# A nanobody against a fungal A/B barrel protein

The starting design was a 112-residue nanobody set against the helices and adjoining sheet of a stress-response A/B barrel domain-containing protein from Tremellomycetes. Nothing was tested at the bench: every structure and every effect on binding here is a model's prediction.

Target sequence: MGKIIHIVLWKLKGNHEVAKEAISALYKVPGAESMKLGPPLIDARAKGFNWGLYSVFSSSEALQKYAVSEEHVKVVENNVKPNIEDILAYDFELDA

Starting nanobody: EVQLVESGGGLVQAGGSLRLSCVASGIDISSEWLAWYRQPPGNERDWVATIIGDRTLYADSVKGRFTVSRDNAKNTLYLQMNSLEPEDTATYYCWDPDRYIWGQGTLVTVSS

This is the structural model for those sequences.
């Protein structure tokens, strides 16, 4: 089973710098091999999404454990969800 | 609009079985990532099981007793609960981790 690339794009609401800081709490959630947050390079192509997550997991099982973990759910509910108006998630297997 | 609606809860005696349903609308669940949680009275929500593609994971407390499955034709996720114990009493929720969407929940009460 190959590694999983977990991509999440958000449309931020409210003060964007406050939102980005709040969402950065995701860096403290364990489970990913790597995790990076950043803006779109070209806004016009991003369809209104203005903040993104790129992360790598060793397996589908690792991604599932991360997503259902208490740490992740708390960060989602307290830090992410209040600061976004839309989300797009896109996962794929790296060596499939 | 994406919605998840749970059903199938009720009163059951210890040792019994119950099958919960989570009907999805607005998405095709055939390859989706979905999870079951439960919230015992007066407690926080606890993870029960998750499914993505053909892979499943279970909390230790339910392994061997609960089975998650899906019926793509009905766009429905199931939780088959066997050998129920009073400690399984809770409101059961399905959750979409990718869209941050919870269902409204269905109450399961296991009497001794």
């Amino acid at each position: 089973m190959g590694k999983i690339i977990h991509i999440v794009l958000w449309k931020l609401k409210g003060n964007h710098e406050v939102a980005k800081e709040a969402i950065s709490a995701l860096y403290k959630v364990p489970g990913a091999e790597s995790m990076k947050l950043g803006p779109p390079l070209i806004d016009a192509r991003a369809k209104g999404f203005n903040w993104g997550l790129y992360s790598v997991f060793s397996s589908s099982e690792a991604l599932q454990k991360y997503a259902v973990s208490e740490e992740h759910v708390k960060v989602v509910e307290n830090n992410v969800k209040p600061n976004i108006e839309d989300i797009l998630a896109y996962d794929f297997e790296l060596d499939a | 609009e994406v919605q998840l609606v749970e059903s199938g809860g009720g009163l059951v005696q210890a040792g019994g079985s119950l099958r919960l349903s989570c009907v999805a609308s607005g998405i095709d669940i055939s390859s989706e990532w979905l999870a079951w949680y439960r919230q015992p009275p007066g407690n926080e929500r606890d993870w029960v099981a998750t499914i993505i593609g053909d892979r499943t994971l279970y909390a230790d407390s339910v392994k061997g007793r609960f089975t998650v499955s899906r019926d793509n034709a009905k766009n429905t996720l199931y939780l088959q609960m066997n050998s129920l114990e009073p400690e399984d009493t809770a409101t059961y929720y399905c959750w979409d981790p990718d869209r941050y969407i919870w269902g409204q929940g269905t109450l399961v009460t296991v009497s001794s």

Residues are numbered sequentially along each chain, not by an antibody scheme. The binder's W33, in CDR1, lay against target L63, Q64 and A67, while its framework residues Y37 and W47 covered target V68. CDR2 ran beside the target's S60 to K65 stretch. In CDR3, W95 touched target V73, D98 approached the sheet, and Y100 sat among target W10, V76, V80, K81, I84 and I87.

Each variant was built from the incumbent, the best design so far, and compared with it.

## Where the loops meet sheet and helix

Following the CDR3 swap D98L, the complex showed impaired predicted binding. The aspartate had rested on target A89, close to the like charge of target D91. Leucine might seem an easy cure for that repulsion, but the variant could not be placed with confidence. Removing the charge was apparently not enough.

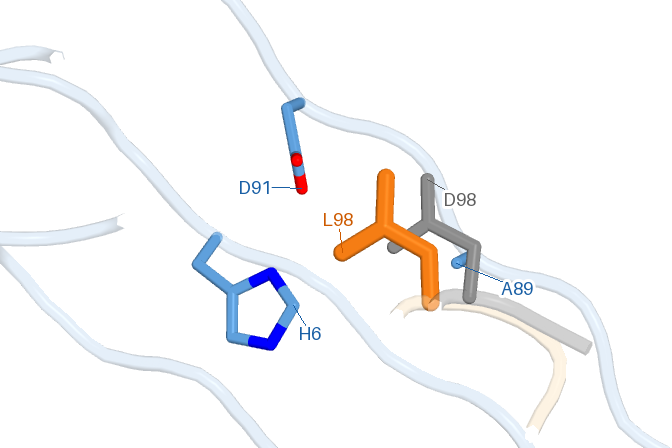
D98L near target H6, A89 and D91, with the old side chain gray, the new one orange and target residues blue. The close-ups each come from a single predicted structure, whose polar contacts are dashed; the description keeps to bonds found in a majority of the models.

The binder with I52M and L57I, both in CDR2, was expected to bind less avidly than the incumbent. I52 had touched target Q64, and L57 had leaned on target E61 and K65. Both swaps changed shape while staying hydrophobic, but with no reliable pose, neither could be singled out.

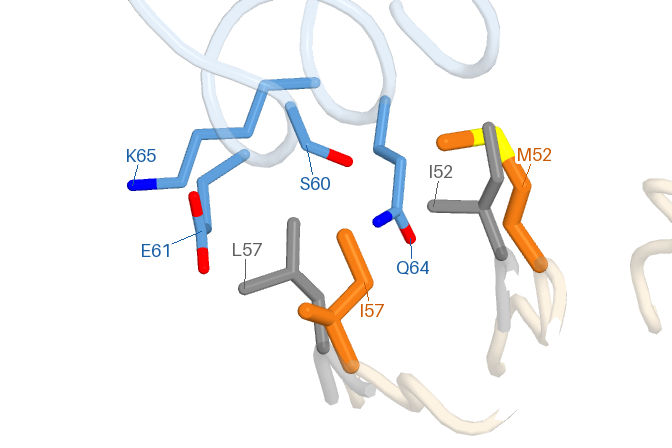
I52M and L57I beside target S60, E61, Q64 and K65.

In the R55Y variant, the modelled association was weaker than the incumbent's. This CDR2 arginine had lain against target M1 and S60. A stiff, neutral ring may suit that spot less well than a flexible, charged chain, although the tyrosine's own contacts remained uncertain.

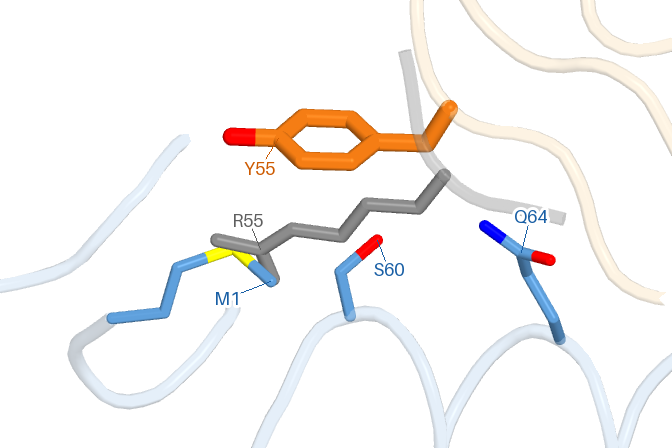
R55Y with target M1, S60 and Q64.

Together, D98I and Y100H sharply lowered predicted affinity. Besides filling its largely hydrophobic pocket, Y100 had hydrogen-bonded to target W10 and, through its backbone, to target K81. Histidine is smaller and more polar, so it plausibly filled the pocket poorly. However, no trustworthy pose emerged, and isoleucine in place of D98 may have shared the blame.

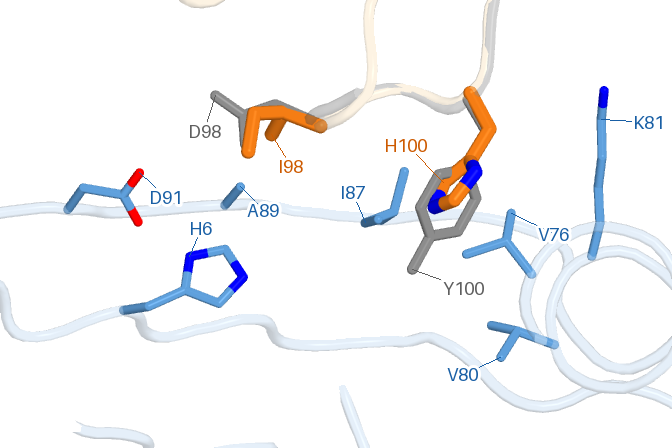
D98I and Y100H laid onto the earlier design's pose, near target H6, V76, V80, K81, I87, A89 and D91.

The interaction made by the L57Q and Y100R variant lost much of its computed strength. Glutamine replaced the leucine beside target E61 and K65, while arginine brought a positive charge to a site lined by valines, isoleucines and target K81. That charge seemed the likelier problem, though the swaps were not separated and the binding mode was unresolved.

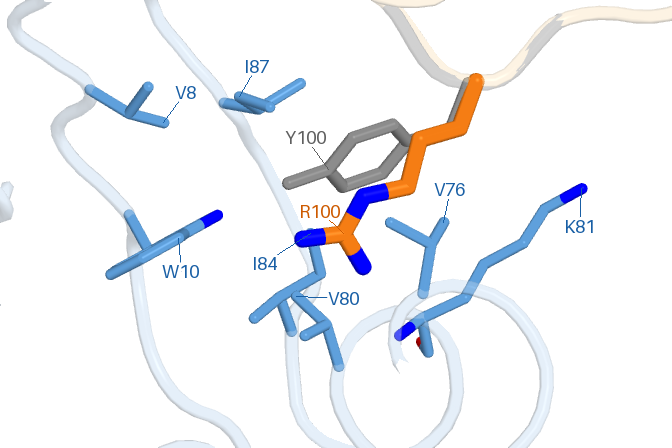
Y100R laid onto the earlier design's pose, among target V8, W10, V76, V80, K81, I84 and I87.

## Around target A67

Following P97G in CDR3, predicted binding was severely impaired. The proline had only grazed target A67, so lost contact hardly explained the result, and the variant had no dependable pose. Glycine allows far more backbone freedom, which may have loosened the loop carrying D98 and Y100.

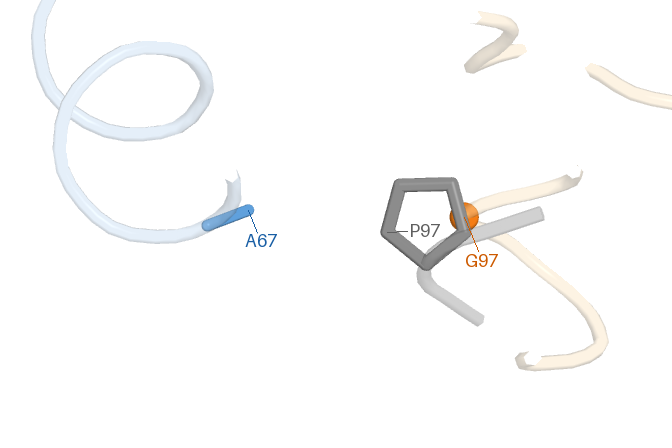
P97G laid onto the earlier design's pose, next to target A67.

With W33Y and T50L, the binder was expected to hold the target far less avidly than the incumbent. W33 had spread across target L63, Q64 and A67, and T50 in CDR2 had also touched Q64. A smaller ring and a bulkier, nonpolar neighbour could both have disturbed that fit, but the model settled on no clear arrangement.

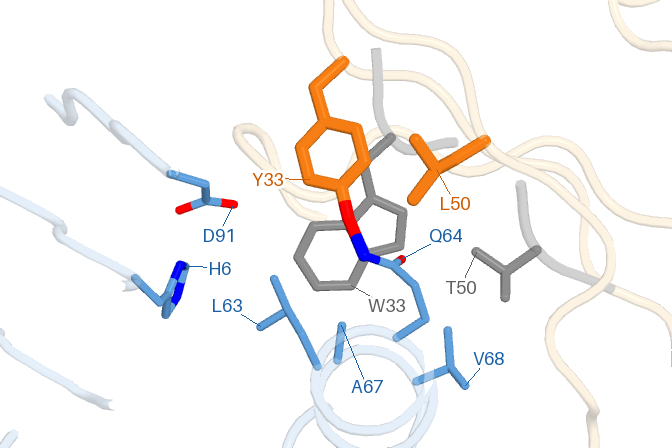
W33Y and T50L with target H6, L63, Q64, A67, V68 and D91.

In the variant combining P97V and D98W, the modelled association was much stronger, and it became the incumbent. Valine packed against target A67, which proline had scarcely reached. Tryptophan kept the contact with target A89, added H6, A67 and H72, and removed the negative charge near D91. Elsewhere, binder R55 gained a hydrogen bond to target S60, while binder T50 and L57 left target Q64 and K65, respectively.

The broad indole ring probably suited a space between helix and sheet that smaller side chains could not span. This variant alone could not divide the credit between the two swaps.

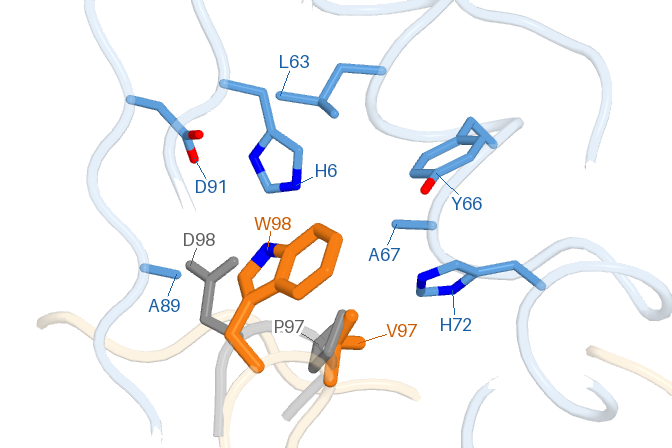
P97V and D98W among target H6, L63, Y66, A67, H72, A89 and D91.

## The aromatic positions

L57Y raised predicted affinity and was carried forward. In the incumbent, leucine had touched only target Q64, whereas tyrosine lay against both E61 and Q64. Binder T50 also returned to target Q64, now with a hydrogen bond. The gain may have reflected a better seating of CDR2 along the helix, more than any need for a ring.

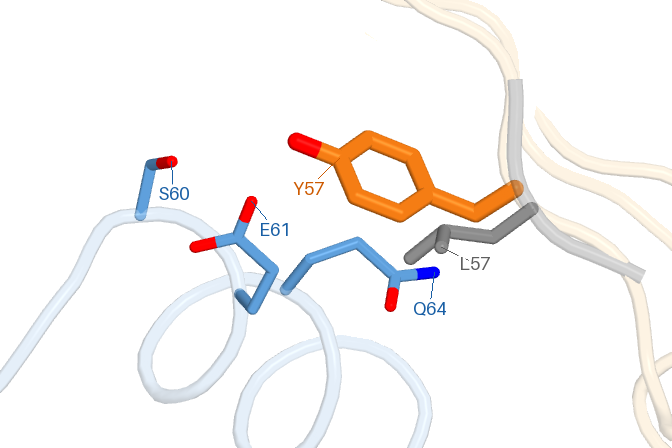
L57Y beside target S60, E61 and Q64.

The interaction made by the W98H variant lost a great deal of computed strength against the incumbent. Histidine kept only target A89, giving up H6, A67 and H72. Its small ring apparently could not reach from the sheet across to the helix.

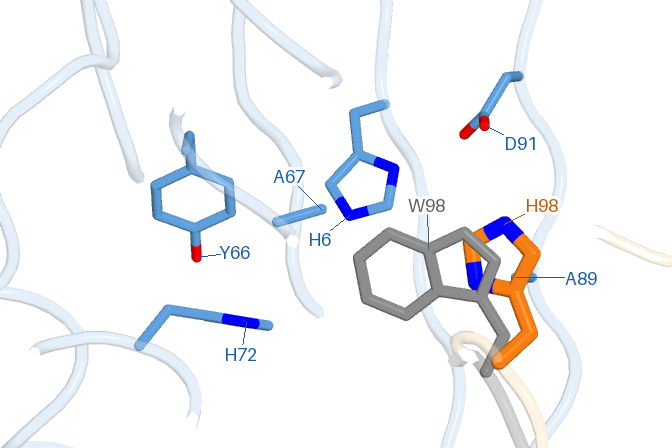
W98H with target H6, Y66, A67, H72, A89 and D91.

Following W98Y, the complex showed impaired predicted binding. Tyrosine touched target A89 and D91 and hydrogen-bonded to the latter, while binder W33 picked up target A67. Yet tryptophan's contacts with target H6, A67 and H72 were gone. The new hydrogen bond seemingly could not pay for the lost packing.

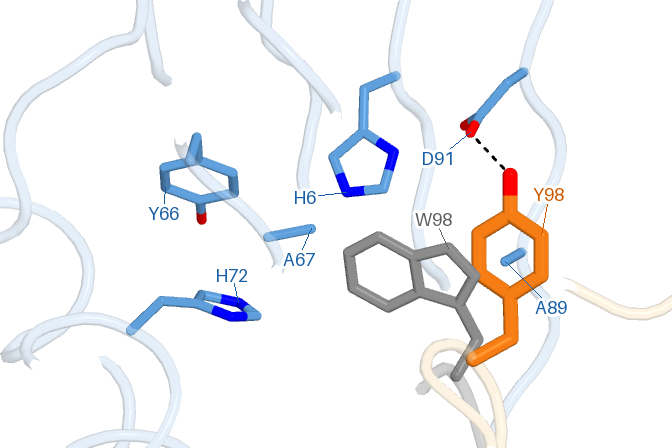
W98Y with target H6, Y66, A67, H72, A89 and D91.

The binder with Y100W was expected to bind far less avidly than the incumbent. Tryptophan touched the same pocket residues and kept the backbone hydrogen bond to target K81. However, the hydrogen bond to target W10 disappeared, and binder W95 came off target V73. The likely lesson was that tyrosine's hydroxyl and fit both mattered, and extra bulk could not replace them.

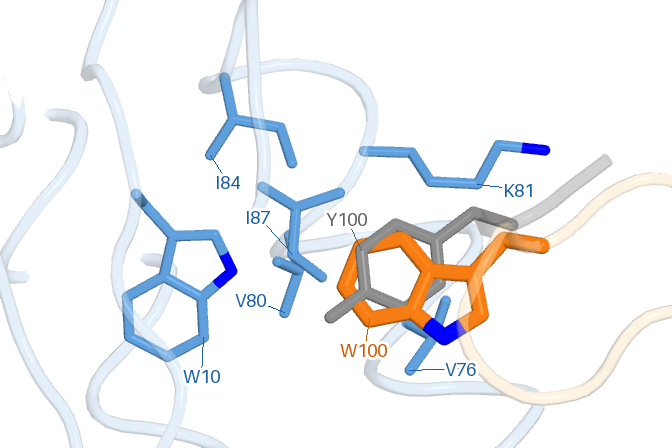
Y100W among target W10, V76, V80, K81, I84 and I87.

In the W33A and Y57L variant, the modelled association was much weaker. Alanine made no lasting contact where W33 had covered target L63 and Q64. Leucine still reached target E61 and Q64, but binder T50 lost Q64, hydrogen bond included, and shifted to target V68. Binder R55 also packed on target S60. Removing the large tryptophan was probably costly, though the other swap undid an earlier gain and could have contributed too.

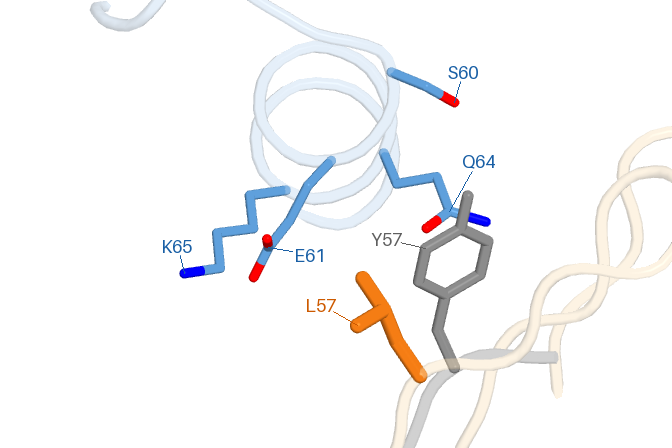
Y57L beside target S60, E61, Q64 and K65.

## The CDR2 edge

Y57I left predicted affinity about unchanged, and the incumbent kept its tyrosine. Isoleucine held on to target Q64 but not E61, which instead packed against binder R55 and formed a salt bridge with it. That new pairing may have offset the lost contact, so a ring did not appear essential here.

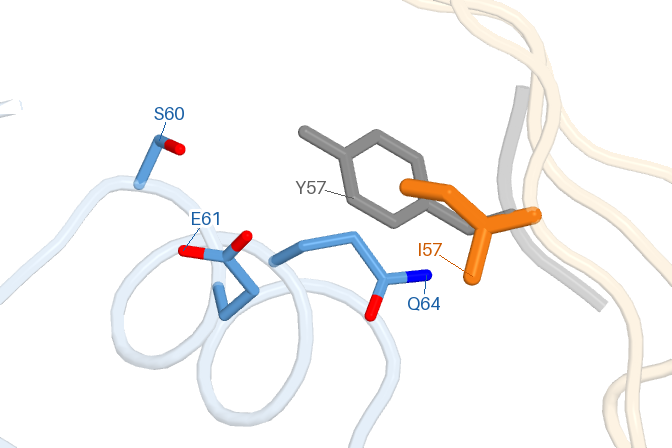
Y57I beside target S60, E61 and Q64.

The interaction made by the I52H variant gained computed strength, making it the new incumbent. By then isoleucine only brushed target Q64, and histidine had no persistent target contact at all. The contacts did not explain the gain. A more polar residue may simply have suited this edge, or subtly altered the loop.

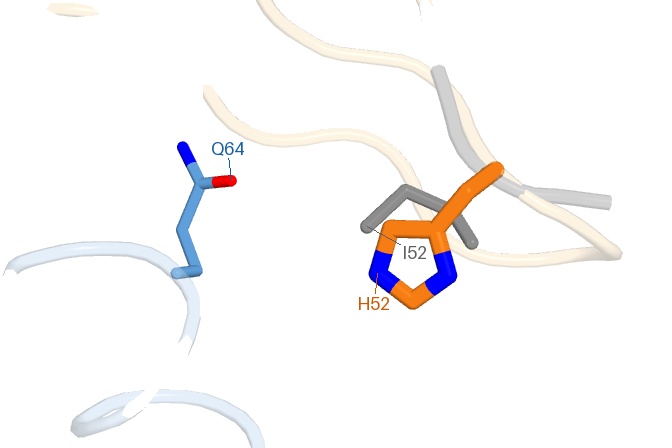
I52H near target Q64.

## CDR3 and the Q64 contact

Following T50A and Y100Q, predicted binding was badly impaired. Alanine could not supply threonine's hydrogen bond to target Q64, and glutamine offered no ring to fill the pocket by target V76, V80 and I87. Either loss could have mattered, and the complex was too uncertain to show new contacts.

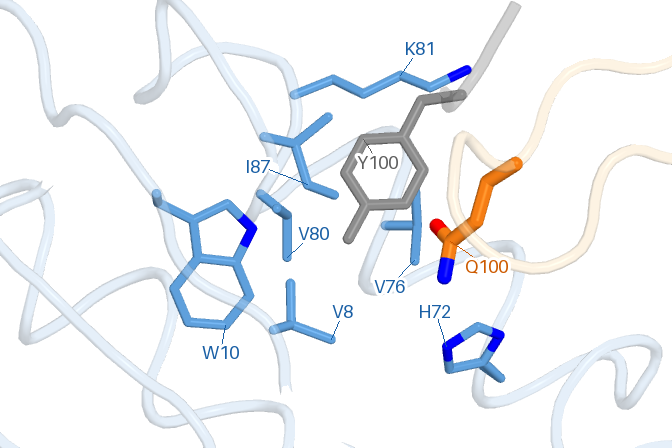
Y100Q with target V8, W10, H72, V76, V80, K81 and I87.

The binder with R99T and Y100R was expected to bind much less avidly than the incumbent, and it could not be positioned reliably. R99 had made only glancing contact with target I87, whereas Y100 had filled the pocket. Arginine at position 100 had now accompanied a large loss with two different partner swaps, suggesting that the pocket disfavored its charge.

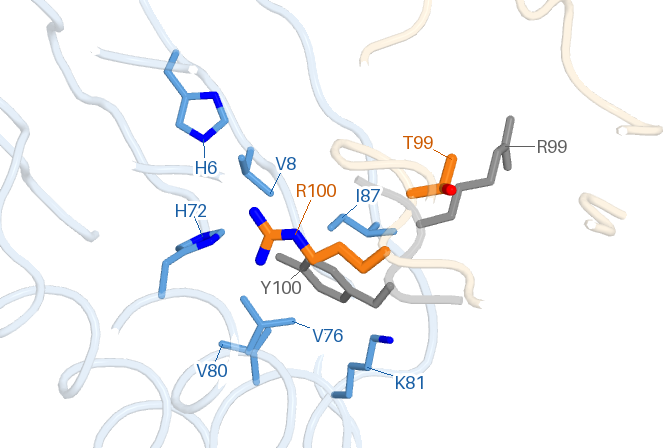
R99T and Y100R near target H6, V8, H72, V76, V80, K81 and I87.

In the W98D variant, the modelled association was weaker than the incumbent's. Tryptophan had by then been touching target H6, Y66, A67, H72 and A89, and aspartate kept only A89. Binder W33 traded target Q64 for A67, and binder R55 packed on target S60. Because V97 stayed in place, this reversal showed that the tryptophan contributed in its own right. The contacts did not explain why the loss was milder than with histidine.

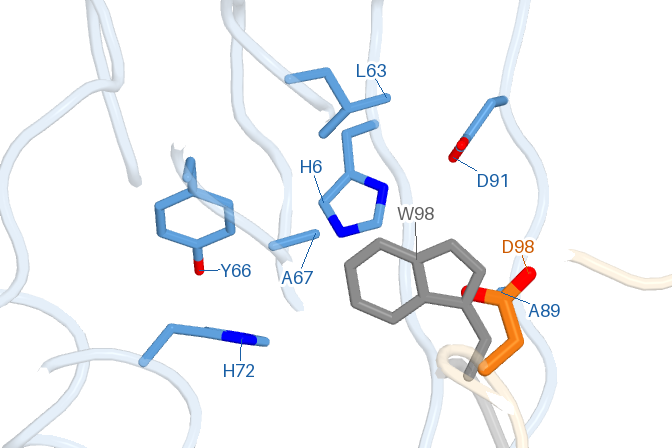
W98D among target H6, L63, Y66, A67, H72, A89 and D91.

Together, T50L and Y100I lowered predicted affinity. Leucine touched target Q64 and V68 but lost threonine's hydrogen bond. Isoleucine kept target V76, V80 and K81, including the backbone bond, but no longer reached W10, I84 or I87. Elsewhere, binder R45 formed a salt bridge with target E77, binder W33 gained target A67, binder W95 moved from target V73 to V76, and binder Y37 stopped packing on target V68. A partly filled pocket and two missing hydrogen bonds probably outweighed the gains, though neither swap was isolated.

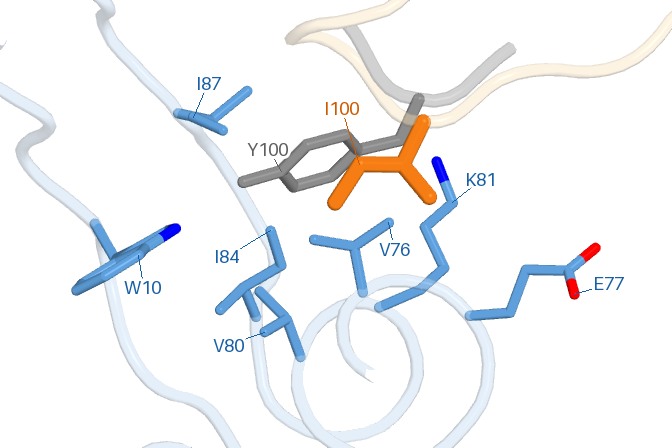
Y100I among target W10, V76, E77, V80, K81, I84 and I87.

## The whole interface

The best design overall carried I52H, L57Y, P97V and D98W. It was predicted to bind far better than the starting nanobody, with a confidently modelled interface.

Final nanobody: EVQLVESGGGLVQAGGSLRLSCVASGIDISSEWLAWYRQPPGNERDWVATIHGDRTYYADSVKGRFTVSRDNAKNTLYLQMNSLEPEDTATYYCWDVWRYIWGQGTLVTVSS

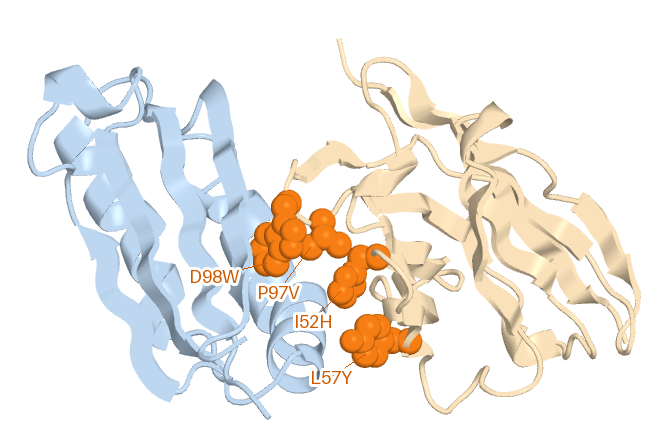
The final complex, with the target pale blue, the binder pale orange and side chains that differ from the start shown as orange spheres.

For this target, the predictions favor two aromatic anchors in the binder's CDR3. Position 98 does best with tryptophan, spanning target H6 and A89 on the sheet and Y66, A67 and H72 on the helical side. Position 100 does best with tyrosine, which fills the pocket of target V76, V80, K81, I84 and I87 while hydrogen-bonding to W10. Beside them, valine at binder position 97 is compatible with a good fit, though its own contribution was never isolated.

Along the helix, the predictions favor keeping binder W33 over target L63 and Q64, and a small hydrogen-bonding residue, T50, at target Q64, although both were changed only in pairs. They also favor arginine at binder position 55 near target S60, tyrosine or isoleucine at 57, and histidine at 52. Binder Y37 and W47 on target V68, W95 on target V73 and W102 at target E77 complete the interface but were never varied.

The predictions argue against smaller or acidic side chains at binder position 98, glycine at 97, and trading the tyrosine at 100 for anything charged, smaller or bulkier. Above all, they favor side chains that fit the whole of each site, since hydrophobicity alone or a single new hydrogen bond did not make up for lost fit.